The target was the acyl carrier protein of Persephonella marina: MEERIKEIIADQLGIDVEQIKPESKFVDDLGADSLDVVELIMAFEEEFDVEIPDEDAEKIQTVGDVINYIKEKKGE

The starting design was a 69-residue minibinder: MNELQRIIFLNFLYFAKVVRRARPSARTQRRFDALFERLRAAGNEPHPDVRLIARILRQMRRIVDPLLQ

In silico complex, binder last:
């Protein structure tokens, strides 16, 4: 799960997966703009078959936020 | 994230999800994608033009609203 999340981020942002850590902020640390984050959220919903309500989506700032959110929704 | 970027983020997230769910024609998808690129460019300006951004968002809504039927 975590490895797949990192792969999706790396592919979408065009960065090395080894740069991605749980504390990494999408915008501040990984160079994403706000629309990159939208596309990432939608990619995560598709990959993991989860819904991320807009209210929750705007609170996601770090890779760890995504990992924890998906783990919680999948019961893992 | 500043207030303008938050407005762009939330509006586009909603529009993009509607478009994904509706699976529109390739022509409609291309029109939406072109507006997306204009929105990205406008939003990334050092001093964004709020009226331009609002216009782009209205154009996107004109594509999205028929898809909600």
């Amino acid at each position: 799960m975590e490895e797949r999340i990192k792969e999706i981020i790396a592919d979408q942002l065009g960065i090395d997966v080894e740069q991605i850590k749980p504390e990494s902020k999408f915008v501040d640390d990984l160079g994403a703009d706000s629309l990159d984050v939208v596309e990432l959220i939608m990619a995560f919903e598709e990959e993991f078959d989860v819904e991320i309500p807009d209210e929750d989506a705007e609170k996601i700032q770090t890779v760890g936020d995504v990992i924890n959110y998906i783990k919680e929704k999948k019961g893992e | 994230m500043n207030e303008l970027q938050r407005i762009i983020f939330l509006n586009f997230l909603y529009f993009a999800k509607v478009v994904r769910r509706a699976r529109p024609s390739a022509r409609t998808q291309r029109r939406f994608d072109a507006l997306f690129e204009r929105l990205r460019a406008a939003g990334n300006e050092p001093h964004p033009d709020v009226r331009l951004i609002a216009r782009i968002l209205r154009q996107m809504r004109r594509i999205v609203d028929p898809l909600l039927q």

The site was a mostly helical surface, where the target's hydrophobic L35, V37, V38, I41 and M42 lay among the acidic D33, D36, E39, E45, E46, D54 and E58. The binder's first helix laid F9, F12 and L13 across this patch, while its R6, K17 and R20 formed salt bridges. Its second helix covered the target's L35 and nearby acids.

All the structures and binding outcomes we'll discuss were computed, and none was measured. Every change was to the binder, and each variant was compared with the working design, the best one up to that point.

## Variant 1: positions 10 and 13

The L10→I, L13→Q variant was predicted to engage the target far less strongly than the starting design did. It could not be placed reliably. L10 had rested against the target's E58, and L13 against its V38 and D54. A polar amide may have suited V38 poorly, although the isoleucine could also have contributed.

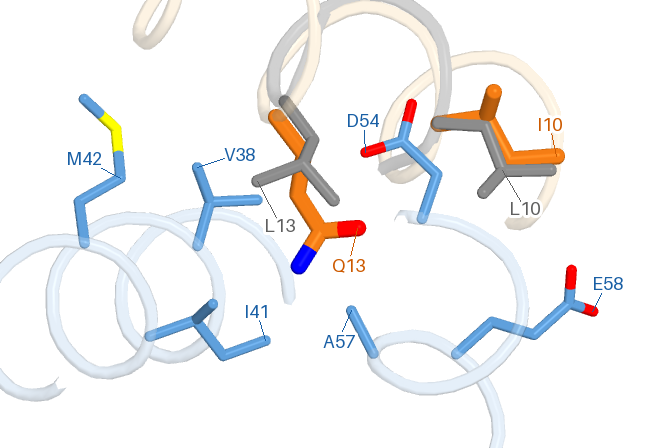
L13→Q and L10→I are overlaid on the earlier pose near the target's V38, D54 and E58, with old side chains gray, new ones orange and target residues blue. These views use one predicted model apiece and draw its polar contacts as dashes; a bond that most other predictions lack is treated as absent in the text.

## Variant 2: positions 9 and 36

F9→T with F36→Y appeared highly detrimental to predicted binding. No dependable complex emerged. F9 had spanned the target's S34, V37, V38, I41, A57 and E58, a surface that little threonine was unlikely to cover. The binder's F36, against the target's L35 and E39, gained a hydroxyl at the same time, so the effects could not be separated.

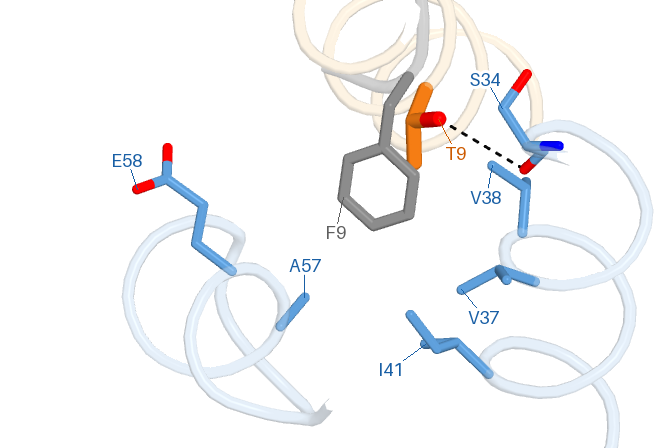
F9→T is shown with the target's V37, V38, I41 and A57.

## Variant 3: positions 6 and 10

The model suggested that R6→K and L10→R left affinity about where it was. K6 lost the arginine's salt bridge to the target's E58, but R10 formed one while keeping the leucine's packing there. The charge pair had moved one helical turn, perhaps an even trade. We stayed with the starting design.

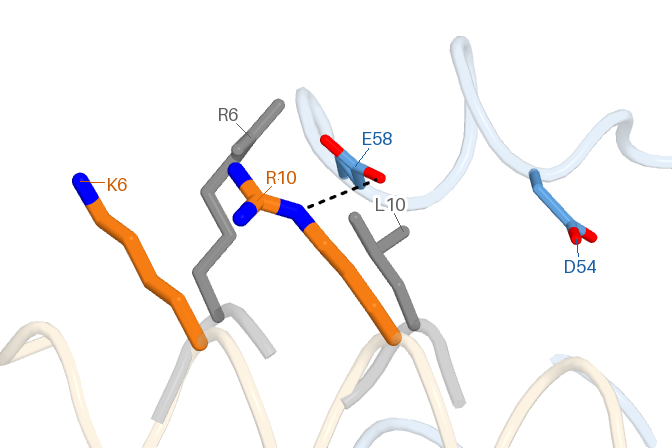
L10→R and R6→K are shown with the target's D54 and E58.

## Variant 4: positions 9 and 14

With F9→L and Y14→W, the predicted association deteriorated sharply. The binder's placement became uncertain. Leucine kept position 9 hydrophobic but lacked the broad ring, which may have mattered. Y14 had only grazed the target's D54, though the bulkier tryptophan could have interfered too.

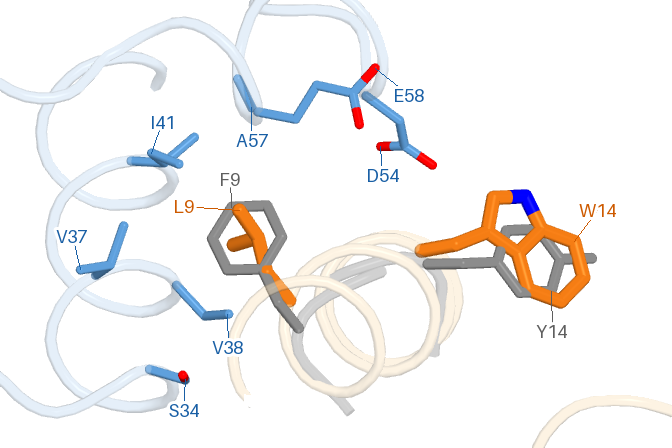
F9→L and Y14→W are shown with the target's V37, V38, I41 and D54.

## Variant 5: positions 12 and 54

After F12→Y and A54→G, predicted binding improved. Y12 kept the ring against the target's L35 and V38, and added packing and a hydrogen bond to its E39, while the binder's F36 and R40 lost their contacts with that glutamate. Binder position 54, in the third helix, had no lasting target contact either way. The hydroxyl was thus the likelier explanation, though it was not tested alone. This became the working design.

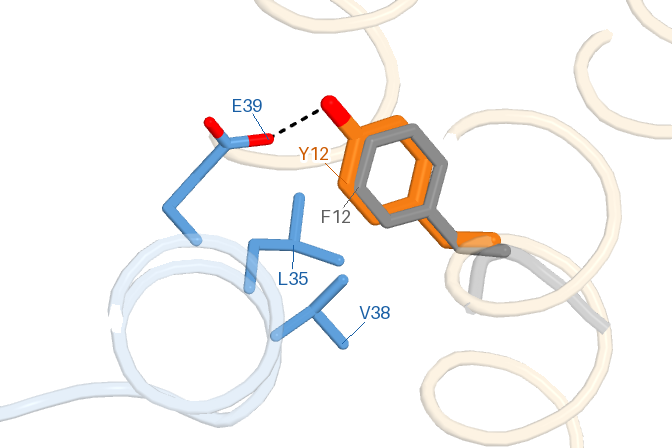
F12→Y is shown with the target's L35, V38 and E39.

## Variant 6: positions 36 and 40

The F36→D, R40→N variant behaved in the model as a severely compromised binder. It found no trustworthy pose. Both original residues had lain against the target's L35, and R40 had formed salt bridges with its D33 and D36. Removing a positive charge and adding a negative one beside those acids probably worked against binding.

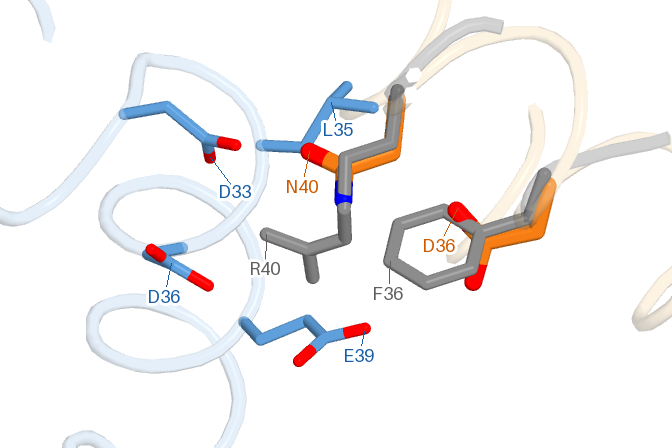
R40→N and F36→D are shown with the target's D33, L35, D36 and E39.

## Variant 7: positions 6 and 36

The R6→Y, F36→H variant was predicted to engage the target about as strongly as the working design did. Y6 replaced the salt bridge to the target's E58 with a hydrogen bond and packing, and H36 still met its L35. Neighboring contacts were both gained and lost. Neither original side chain seemed indispensable, but we kept the working design.

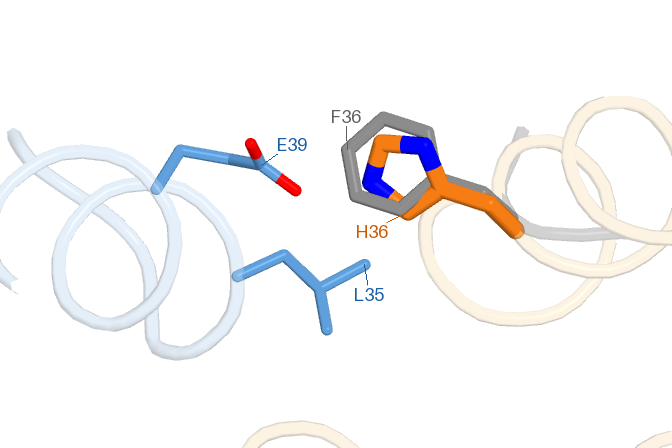
F36→H is shown with the target's L35 and E39.

## Variant 8: positions 9 and 36

F9→R with F36→Y appeared very damaging to computed binding. Y36 preserved the contact with the target's L35, but R9 retained only V37 from the ring's broad footprint. The binder's K17 also lost its salt bridge to the target's D54. Even on this acidic protein, arginine seemed a poor occupant of a hydrophobic patch.

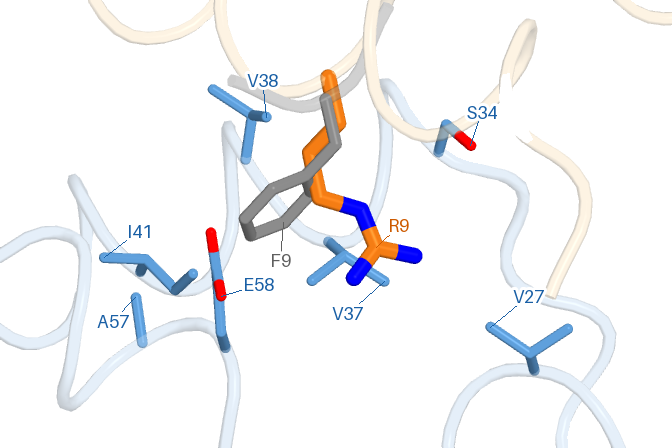
F9→R is shown with the target's V37, V38, I41 and A57.

## Variant 9: positions 8 and 44

The model suggested that I8→Y and N44→Q left affinity far lower than before. It offered no reliable arrangement. I8 had touched the target's L35, and N44 had hydrogen-bonded to its D33. Both replacements were larger and might have fitted badly, but there were no new contacts to tell us.

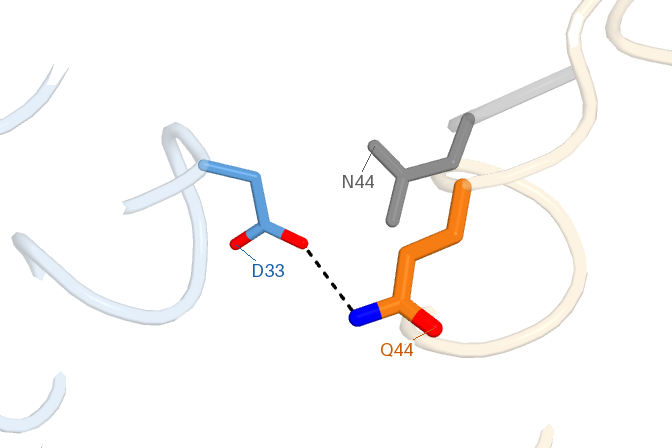
N44→Q is shown with the target's D33.

## Variant 10: positions 1 and 5

With M1→L and Q5→Y, the modelled association deteriorated. L1 lost methionine's faint contact with the target's S34. Y5 leaned on the target's V27 and S34 but gave up glutamine's hydrogen bond to that serine, and the binder's F9 also lost touch with it. The added packing may not have repaid the polar bond.

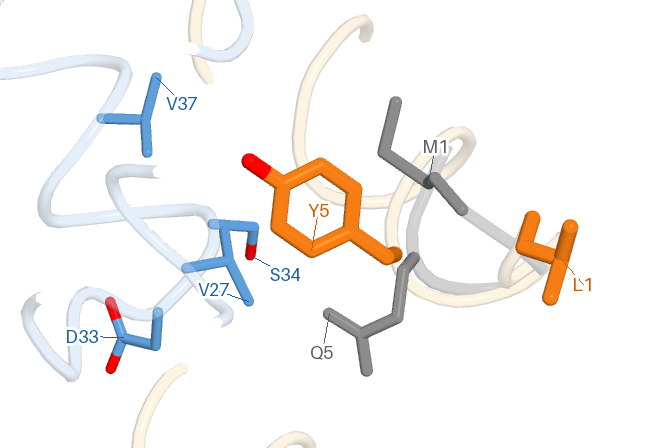
Q5→Y and M1→L are shown with the target's V27 and S34.

## Variant 11: positions 5 and 13

After Q5→W and L13→I, predicted binding was greatly reduced. W5 touched the target's S34 without the hydrogen bond. I13 still met the target's V38 and D54, but the binder's F9 lost contact with the target's I41. Isoleucine branches closer to the backbone than leucine and may have disturbed that neighboring ring, though either change could have been responsible.

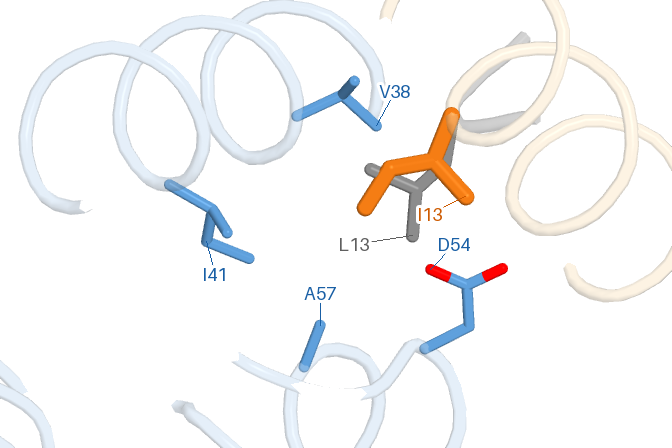
L13→I is shown with the target's V38, I41, D54 and A57.

## Variant 12: positions 6 and 9

The R6→Q, F9→L variant was modelled as a much poorer binder. Its position on the target was unresolved. Glutamine removed the charge facing the target's E58, and leucine removed the ring over its V37, V38 and I41. Since position 6 had tolerated tyrosine, losing the ring was the stronger suspect.

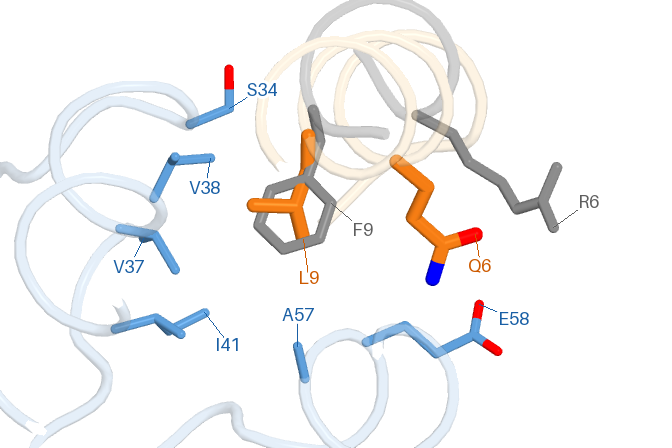
F9→L and R6→Q are shown with the target's V37, V38, I41 and E58.

## Variant 13: positions 13 and 16

The L13→D, A16→V variant was expected to engage the target far less strongly than the working design did. No credible pose resulted. Aspartate put a negative charge where leucine had met the target's V38 and D54, inviting repulsion from the latter. Valine added bulk where alanine already touched the target's M42. Either could have hurt.

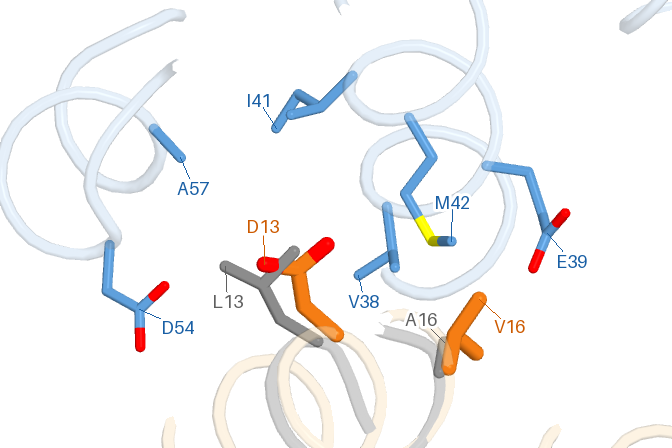
L13→D and A16→V are overlaid on the earlier pose near the target's V38, M42 and D54.

## Variant 14: positions 36 and 62

F36→L with R62→E appeared beneficial to predicted binding. L36 kept the contact with the target's L35, while binder position 62 stayed off the interface. The binder's R20 gained a salt bridge to the target's E46, as its I8 and F9 loosened from the target's L35 and S34, respectively. Similar shifts had brought no gain in variant 7, so the contacts did not explain this one. We carried both changes forward.

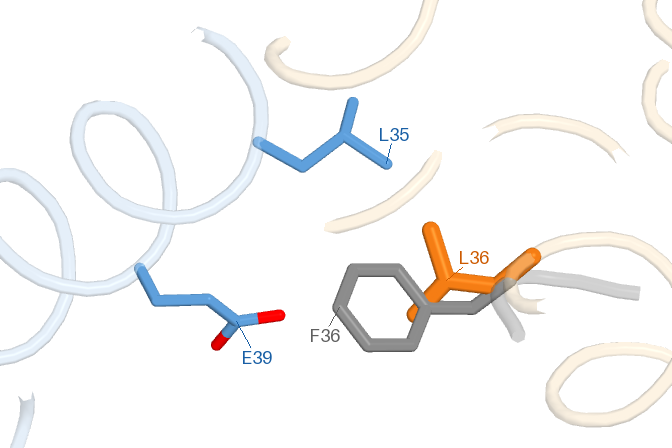
F36→L is shown with the target's L35 and E39.

## Variant 15: positions 36 and 66

The model suggested that L36→A and P66→A left affinity much higher than before. A36 now only brushed the target's L35, and position 66 had no persistent target contact before or after. No new contact accounted for the gain. Alanine favors helices, so replacing proline may have steadied the third helix, or a smaller residue 36 may have eased the fit. Both changes entered the working design.

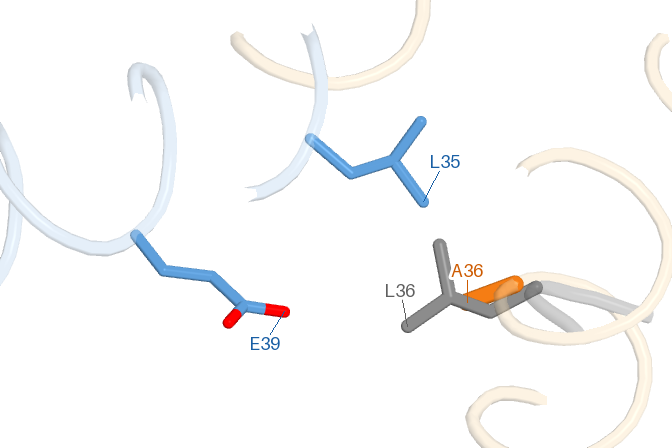
L36→A is shown with the target's L35 and E39.

## Variant 16: positions 8 and 9

With I8→V and F9→H, the computed association deteriorated greatly. V8 skimmed the target's S34 and L35, as isoleucine had. H9 held the target's V37 and V38 but lost I41, A57 and E58, and the binder's R20 let go of the target's E46. A smaller, more polar ring apparently could not do phenylalanine's job.

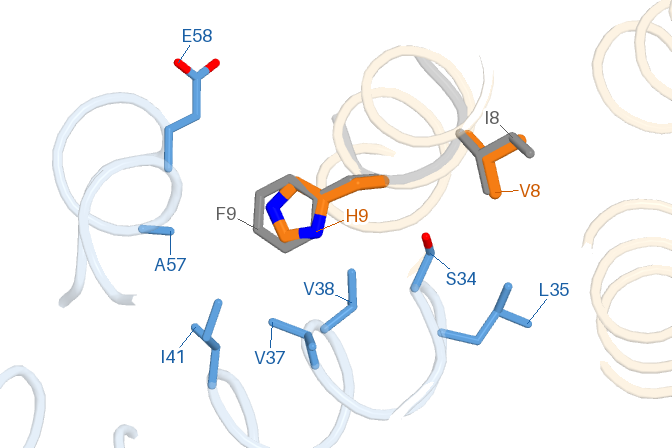
F9→H and I8→V are shown with the target's L35, V37, V38, I41 and A57.

## Variant 17: positions 20 and 44

After R20→M and N44→R, predicted binding was reduced. M20 still touched the target's M42 but lost arginine's hydrogen bond to that residue's backbone and its salt bridges to E45 and E46. R44 hardly met the target's D33, where asparagine had made a hydrogen bond. The binder's K17 also lost its bridge to the target's D54. Well-placed polar groups seemed to matter more than net charge.

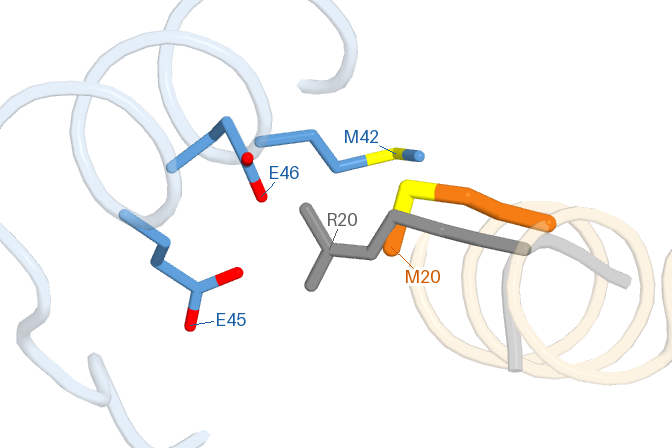
R20→M is shown with the target's M42, E45 and E46.

## Variant 18: positions 12 and 16

The Y12→I, A16→L variant behaved in the calculations as a far weaker binder. I12 stayed against the target's L35 and V38 but could not hydrogen-bond to its E39. L16 reached the target's V38 as well as M42, yet the binder's L10, R20 and L39 all lost packing. The larger residue 16 may have wedged the surfaces apart.

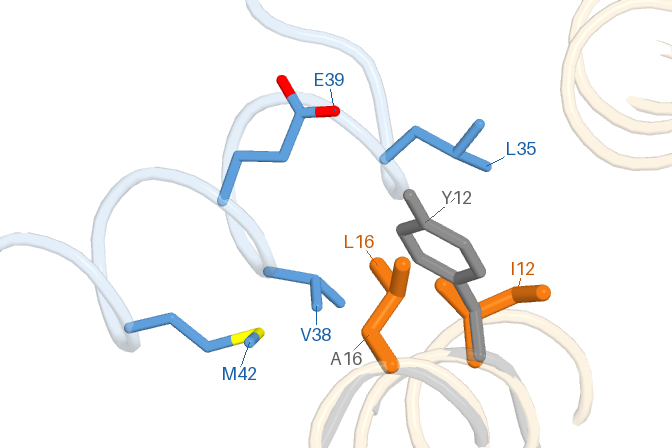
Y12→I and A16→L are shown with the target's L35, V38, E39 and M42.

## Variant 19: positions 12 and 40

The Y12→Q, R40→M variant was predicted to engage the target much less strongly than the working design did. Q12 hydrogen-bonded to the target's S34, abandoning L35, V38 and E39. M40 kept arginine's packing but lost its salt bridges to the target's D33, D36 and E39. The binder's Q5 and N44 also lost their hydrogen bonds, suggesting that this end of the interface had shifted.

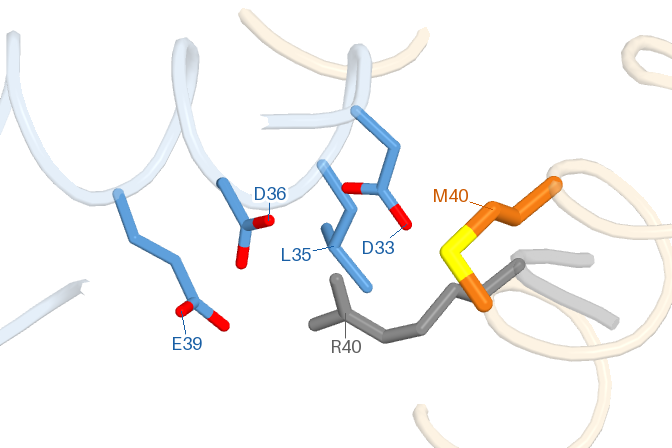
R40→M is shown with the target's D33, L35, D36 and E39.

## What the target wanted

The best design was variant 15, carrying F12→Y, F36→A, A54→G, R62→E and P66→A relative to the start: MNELQRIIFLNYLYFAKVVRRARPSARTQRRFDALAERLRAAGNEPHPDVRLIGRILRQMREIVDALLQ

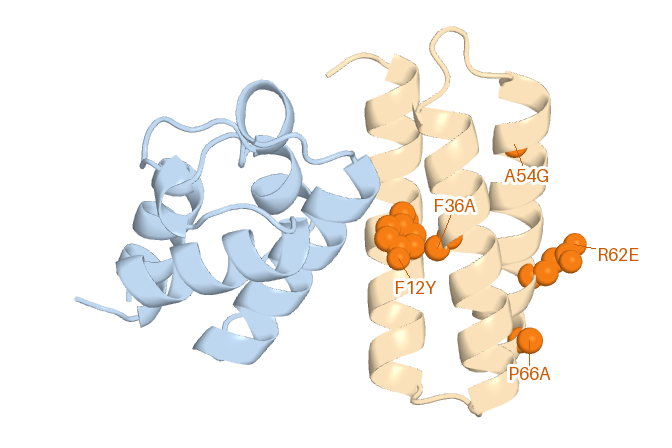
The final complex is shown with the target pale blue, the binder pale orange and the side chains that differ from the start as orange spheres.

Its predicted binding was far better than the starting design's, and its interface was modelled with confidence. Because changes came in pairs, the lessons for individual positions remained inferences.

The predictions favored a hydrophobic center on the binder's first helix: phenylalanine at 9 over the target's V37, V38 and I41, leucine at 13 against its V38, and a small alanine at 16 against its M42. Tyrosine at 12 covered the target's L35 and V38 while hydrogen-bonding to its E39.

Around that center, they favored positive side chains at binder positions 17, 20 and 40 to meet the target's acids, and the amides Q5 and N44 to hydrogen-bond to its S34 and D33. Binder positions 6 and 10 allowed some latitude, and 36 needed no large side chain.

What they discouraged was replacing F9 or L13, enlarging A16, putting aromatics in place of Q5, removing the charge of R20 or R40, and bringing new acids up to this already acidic surface.